# Tuning a nanobody against a Serratia NIPSNAP protein

The target was a NIPSNAP family protein from Serratia ficaria: MSRVIEVLQYTLKPGSGAAFHDIMKNQSVPLHQKSGVNILRFGNSLHDPDSYYLVRSFLNSSEMESQLAQFYADACWREGPRGAIINMISESHRVVILGDSLT

The starting nanobody, numbered sequentially rather than by an antibody scheme, was: QVQLQESGGGLVQAGGSLRLSCAASGSTVSKSLMTWYRQAPGKQREWVATMAPSGFVAYASSVEGRFTLSRDNAKNTVYLQMNSLKPEDTAVYYCNLFGKRGNYWGQGTQVTVSS

Computed backbone of the complex, before any changes:
């Protein structure tokens, strides 16, 4: 059964990459885990610490839409790391692929 | 039990300054994501500024350059220094602590900026 993989690239404000990763690692990723949202990989790009990647996995596109809507509406996200995370992101790019595409 | 106590609010003329304080007990501010929010009557709660455990601070664009978020780890307290205040800064200001044990709010402190 092929899962759906969401690949995000964030261009961050210059110089914020280390702080962004700190918030992702210590606040955002634990919230994803509590919500049952599966993060496969996350981190600063090797070529530019202010270019950031986030790879999330979902059962299918319908579950992706539902789980993300629930996650971003949750008070723990909205009242926790959301403000800082949104402020540090200058651009966001998104692709959604089938998990089989990564073989 | 985690408790947050805000103070330092009040009435001030436009262009003036106030310093808000948020003293925490039951959790460590230097290990937490510390955030100030504000809420004007009839409006949604608005994010103002966040300090990460590393000490990095992010500000809303509406307050950047005018507000400064800092902390005193010995007193387990964060401060919001608000300069060049405008009438649109009028709101109840809330402190939020987001740590490993949960998400906690203070009671809020009123800031009123007269023109």
């Amino acid at each position: 059964m092929s899962r759906v993989i969401e690949v995000l690239q964030y261009t961050l404000k210059p110089g914020s990459g280390a702080a962004f990763h700190d918030i992702m690692k210590n606040q955002s990723v634990p919230l994803h885990q509590k919500s049952g949202v599966n993060i496969l990989r996350f981190g600063n790009s090797l070529h530019d610490p202010d270019s950031y990647y986030l790879v999330r996995s979902f059962l299918n596109s319908s579950e992706m839409e539902s789980q993300l809507a629930q996650f971003y509406a949750d008070a723990c996200w909205r009242e926790g790391p959301r403000g800082a995370i949104i402020n540090m992101i200058s651009e966001s790019h998104r692709v959604v692929i089938l998990g089989d595409s990564l073989t | 039990q985690v408790q947050l106590q805000e103070s330092g609010g009040g009435l001030v003329q436009a262009g003036g300054s106030l310093r808000l304080s948020c003293a925490a007990s039951g959790s460590t501010v230097s290990k937490s994501l510390m955030t100030w929010y504000r809420q004007a009557p009839g409006k949604q709660r608005e994010w103002v500024a966040t300090m990460a455990p590393s000490g990095f601070v992010a500000y809303a664009s509406s307050v950047e350059g005018r507000f400064t978020l800092s902390r005193d780890n010995a007193k387990n307290t964060v401060y919001l220094q608000m300069n060049s205040l405008k009438p649109e800064d009028t709101a109840v200001y809330y402190c939020n602590l987001f740590g490993k044990r949960g998400n906690y709010w203070g009671q809020g402190t009123q800031v009123t900026v007269s023109s």

All structures and outcomes described here were predicted by computer models, and none was checked in the laboratory.

## CDR3 and CDR1 against the target's helices

The first design carried Asn103Tyr in CDR3 and ranked far better than the starting nanobody. Asn103 had only grazed the target's Ala75, Cys76 and Glu79, whereas tyrosine lay against Ala75 and Cys76, probably covering these small side chains more fully. This design became the parent.

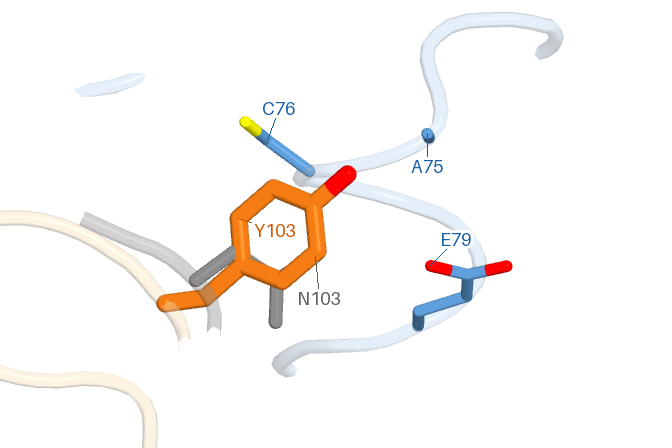
Asn103Tyr, with the old side chain in gray, the new one in orange, and target Ala75, Cys76 and Glu79 in blue. These views use one predicted model apiece and draw its polar contacts as dashes; the discussion ignores those that don't recur across predictions.

Phe98Leu, also in CDR3, sharply decreased predicted affinity. The parent's phenylalanine rested on target Gln27, Leu31 and Pro81, while the mutant could not be placed reliably. A smaller hydrophobic group seemed a poor substitute for the ring, and Phe98 stayed.

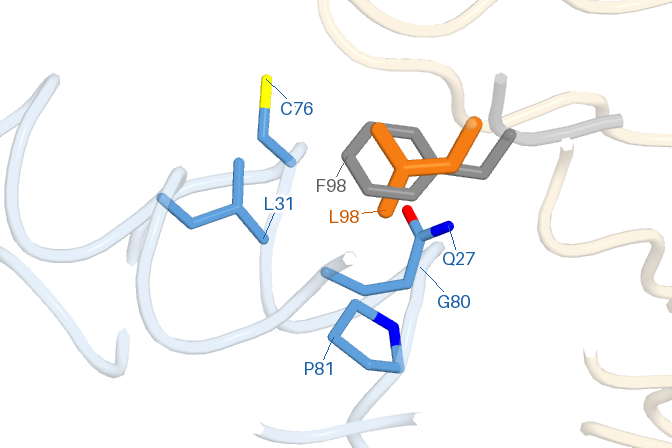
Phe98Leu beside target Gln27, Leu31, Cys76, Gly80 and Pro81.

In CDR1, Leu33Phe ranked far worse and was dropped. Leucine had nestled against target Ile23, Gln27 and Pro81. With phenylalanine no dependable binding mode emerged, perhaps because the rigid ring did not fit that space.

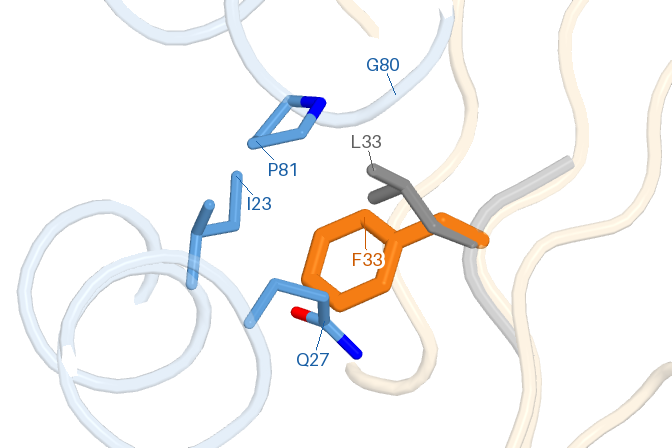
Leu33Phe laid onto the parent's pose, with target Ile23, Gln27, Gly80 and Pro81.

With Phe98Asp, predicted affinity fell steeply, so the parent was retained. The modelled complex became uncertain. Aspartate offered a charge, which is costly to bury, where the ring had met the target's nonpolar Leu31 and Pro81.

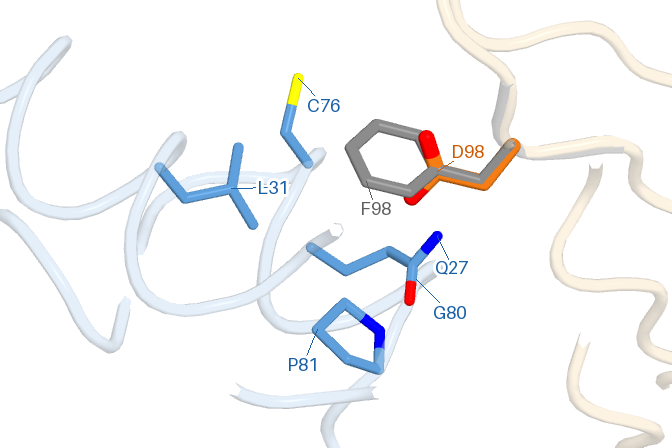
Phe98Asp laid onto the parent's pose, near target Gln27, Leu31 and Pro81.

The Phe98Tyr design ranked far below the parent and was discarded. Although it kept the ring that had contacted target Gln27, Leu31 and Pro81, it had no convincing placement. The site may have lacked room, or a hydrogen-bond partner, for the added hydroxyl.

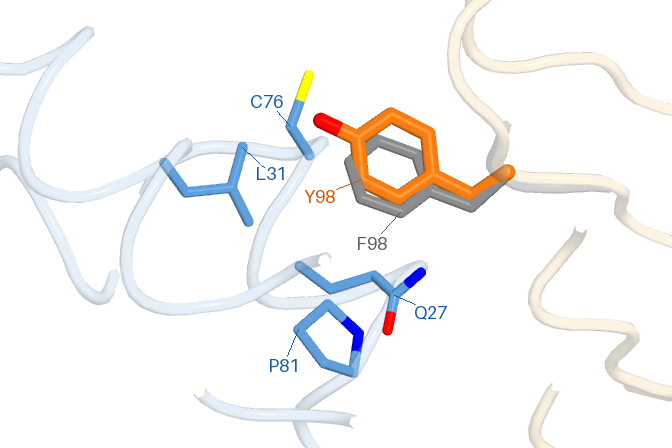
Phe98Tyr overlaid on the parent's pose, with target Gln27, Leu31, Cys76 and Pro81.

## Across the three CDR loops

Ser54Thr in CDR2 left predicted affinity about the same and was not kept. Serine had brushed target Ala19 and Asp22, and threonine sat more closely against Asp22, but the extra contact brought no evident benefit.

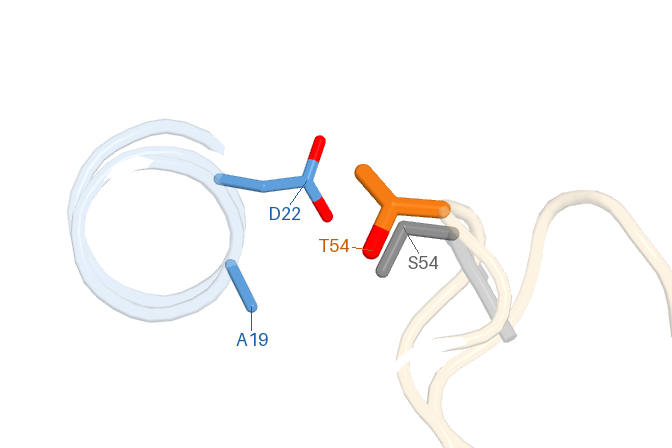
Ser54Thr next to target Ala19 and Asp22.

Back in CDR3, Tyr103Trp ranked far worse, and tyrosine remained. Its packing on target Ala75 and Cys76 gave way to an unreliable complex, suggesting that the larger indole was hard to accommodate.

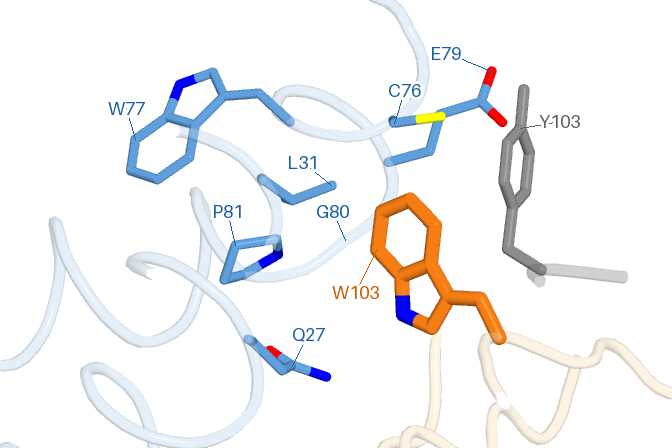
Tyr103Trp among target residues including Cys76, Trp77 and Glu79.

Leu33Thr caused a large decrease in predicted affinity and was rejected. The mutant's position on the target was uncertain. Short and polar, threonine probably could not reproduce leucine's contact with target Ile23, Gln27 and Pro81. Taken with Leu33Phe, this pointed to a narrow preference in size and shape.

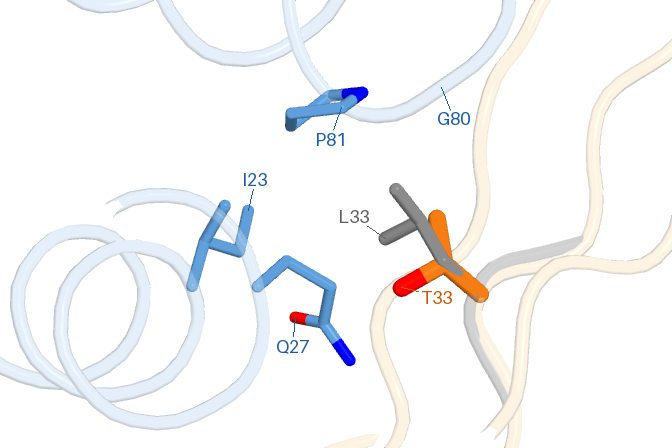
Leu33Thr laid onto the parent's pose, near target Ile23, Gln27 and Pro81.

The next design, Pro53Tyr in CDR2, ranked better and became the parent. Proline had scarcely reached target Asp22. Tyrosine extended to target Asn26 and hydrogen-bonded to Gln27, so a ring with a polar tip appeared to suit this amide-bearing stretch of helix.

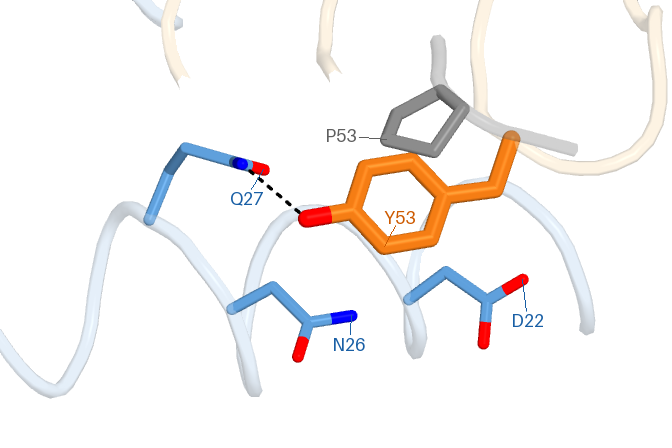
Pro53Tyr with target Asp22, Asn26 and Gln27.

Tried again on this parent, Phe98Leu ranked far worse and was set aside. Phenylalanine had pressed against target Gln27, Leu31, Gly80 and Pro81, with a backbone hydrogen bond to Gln27. Leucine only skimmed Leu31, Cys76, Gly80 and Pro81. New contacts from the binder's Leu33, Tyr37 and Ser54 apparently could not make up for the looser fit.

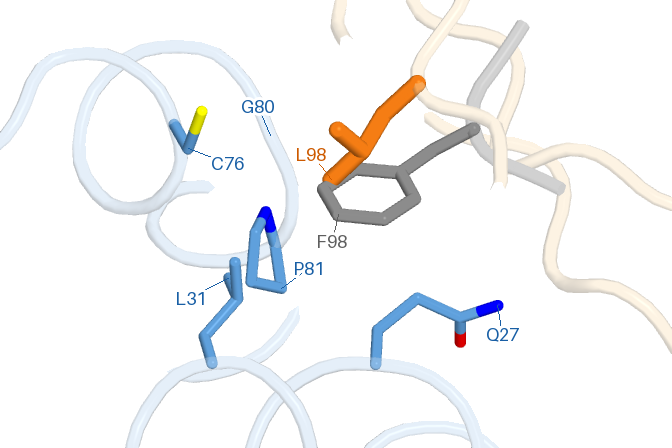
Phe98Leu facing target Gln27, Leu31, Cys76, Gly80 and Pro81.

Predicted affinity decreased with Tyr103Ser, so tyrosine was kept. In this parent it lay against target Cys76 and Glu79 and hydrogen-bonded to the latter, while serine, presumably too short, made no lasting contact. The binder's Phe98 also lost touch with target Pro81, although its Tyr53 gained contact with target Asp22.

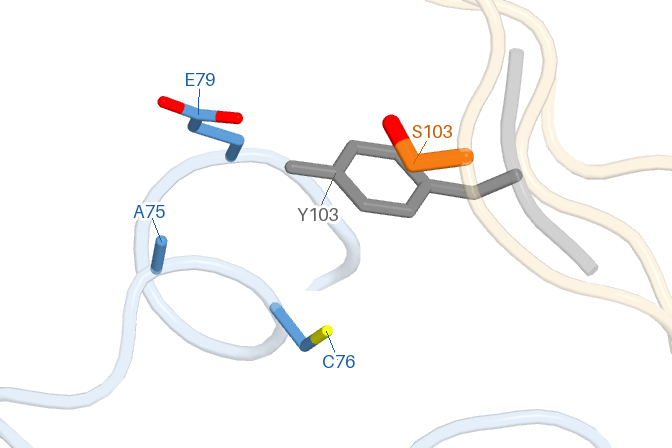
Tyr103Ser beside target Ala75, Cys76 and Glu79.

## CDR2 and the neighbouring loops

Tyr59Ser in CDR2 ranked about level with the parent and was not adopted. Both residues hydrogen-bonded to target Asn87 through their own backbone, which likely explained why the side chain mattered little.

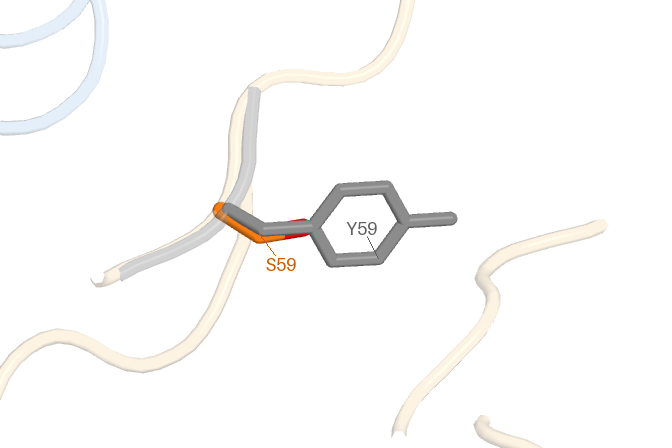
Tyr59Ser, with no target residue close enough to be drawn.

Phe56Asn, in the same loop, increased predicted affinity and was carried forward. Phenylalanine had leaned on target Ser16, Ala19 and Met88. Asparagine instead met Ala18 and Ala19 and hydrogen-bonded to Asp22, whose carboxylate is a natural partner for an amide donor.

Other contacts moved too, so that bond may not have been the whole reason. The binder's Tyr37 shifted from target Glu79 to Gly83, its Ala52 shifted from target Ile23 to Asp22, and its Trp47 reached target Met88.

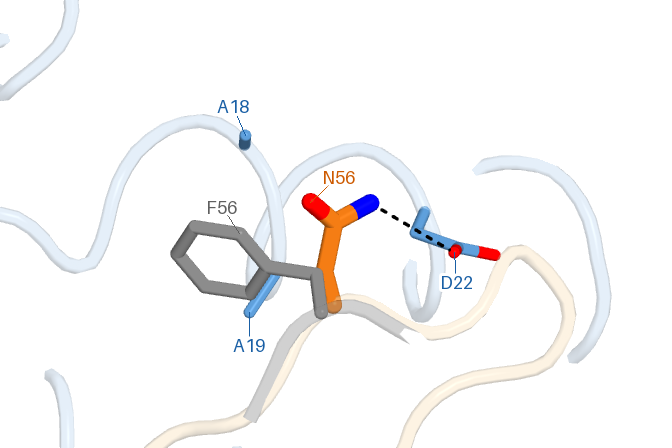
Phe56Asn with the old binder laid onto the new pose, near target Ala18, Ala19 and Asp22.

Repeating Leu33Phe on the new parent greatly decreased predicted affinity, and leucine stayed. Leu33 still fitted against target Ile23, Gln27 and Pro81, and the mutant again lacked a trustworthy pose. The changes in CDR2 had evidently not made this site more tolerant.

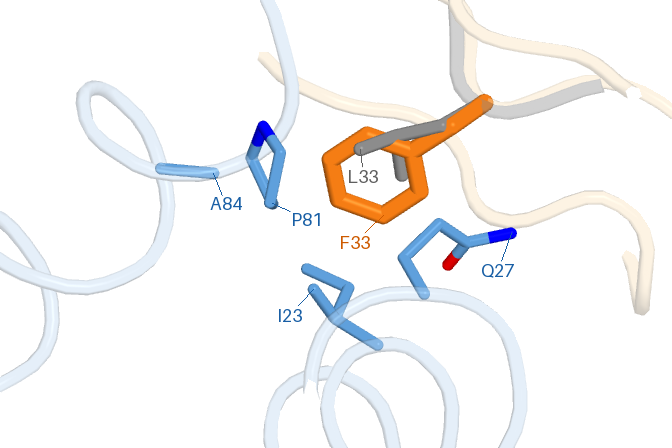
Leu33Phe overlaid on the parent's pose, with target Ile23, Gln27, Pro81 and Ala84.

Ser54Arg ranked far worse and was discarded. By now Ser54 hydrogen-bonded to target Asp22 through both backbone and side chain, and arginine replaced these bonds with a salt bridge. The binder's Tyr37, Trp47 and Ala52 largely reverted to their contacts from before Phe56Asn, and its Arg45 lost a salt bridge to target Glu79. Pairing charges locally seemed to have unsettled the wider interface.

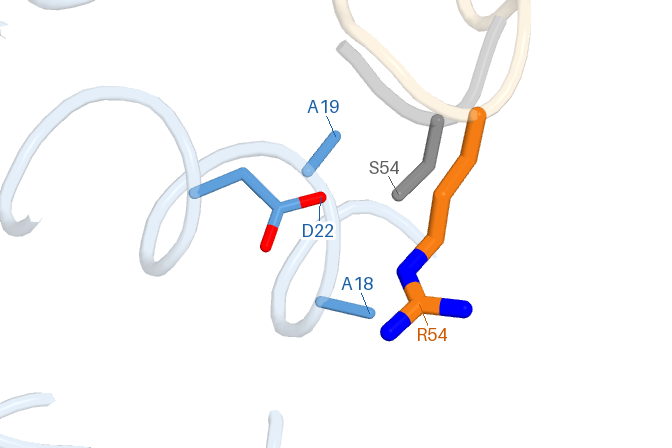
Ser54Arg with the old binder laid onto the new pose, beside target Ala18, Ala19 and Asp22.

In CDR3, Tyr103Ile lowered predicted affinity and was not retained. Isoleucine kept contact with target Cys76 and Glu79 but not Ala75, plausibly because a branched chain covered less than a flat ring. Elsewhere, the binder regained packing on target Ile23, but its framework lost contacts with target Gly83 and Met88 and the salt bridge to Glu79.

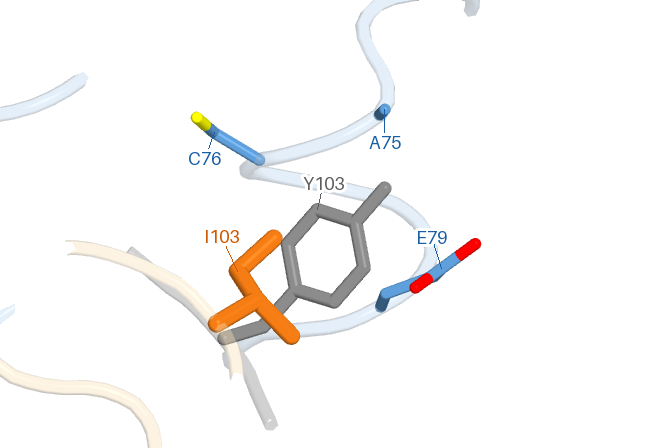
Tyr103Ile next to target Ala75, Cys76 and Glu79.

Lys100Arg, also in CDR3, made no real difference to the ranking, and the parent stood. Neither side chain engaged the target steadily.

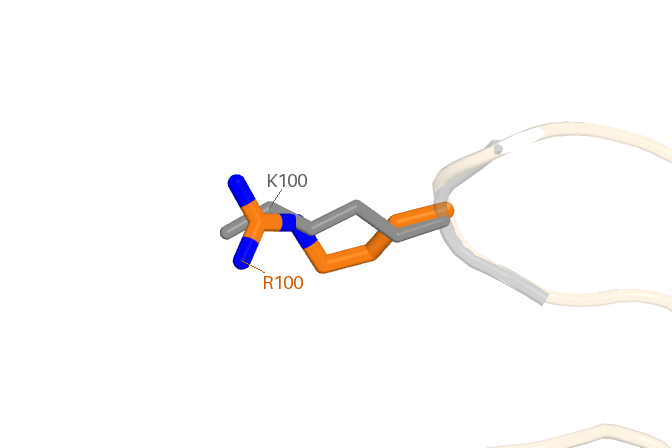
Lys100Arg, with no target residue near enough to be shown.

The Ala52Arg design in CDR2 ranked far worse and was dropped. Alanine had sat directly against target Asp22, and the mutant gave no reliable complex despite its complementary charge. There was probably too little room for arginine.

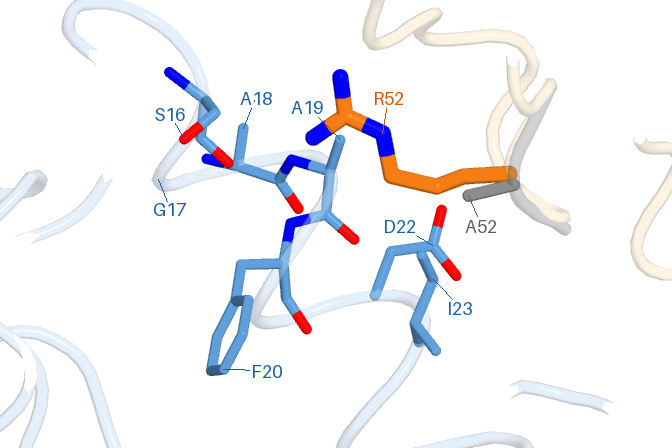
Ala52Arg laid onto the parent's pose, near target residues including Ala19, Asp22 and Ile23.

## The whole interface

The best design combined Pro53Tyr, Phe56Asn and Asn103Tyr, and ranked far better than the starting nanobody: QVQLQESGGGLVQAGGSLRLSCAASGSTVSKSLMTWYRQAPGKQREWVATMAYSGNVAYASSVEGRFTLSRDNAKNTVYLQMNSLKPEDTAVYYCNLFGKRGYYWGQGTQVTVSS

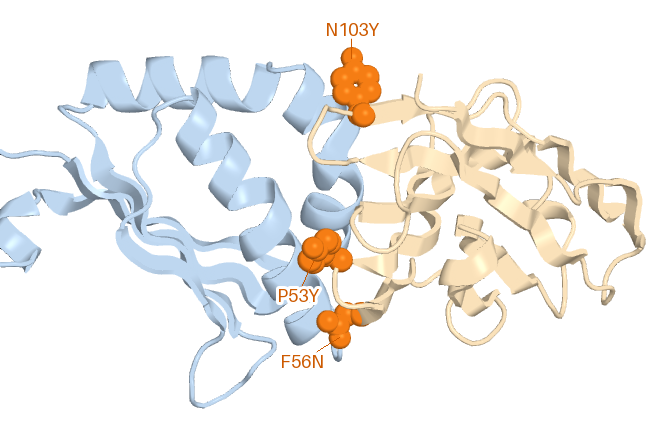
The final complex, with the target in pale blue, the binder in pale orange and the mutated side chains as orange spheres.

The predictions favored a closely fitted hydrophobic centre, with the binder's Leu33 against target Ile23, Gln27 and Pro81, and its Phe98 among target Gln27, Leu31, Cys76, Gly80 and Pro81. Beside them, binder position 103 did best with tyrosine over target Ala75, Cys76 and Glu79, ahead of smaller, branched or bulkier alternatives. The framework's Tyr37, Arg45, Trp47 and Trp105 added contacts between target Glu79 and Met88, though they were never varied.

In CDR2, the predictions favored Tyr53 reaching target Asn26, and compact, neutral residues around target Asp22: Ala52 for close packing, and Ser54 and Asn56 for hydrogen bonds. Binder positions 59 and 100 tolerated the mutations tried. The changes to avoid, according to the models, were altering the size or polarity of Leu33 or Phe98, replacing Tyr103, and putting arginine at position 52 or 54 merely because an aspartate lay nearby.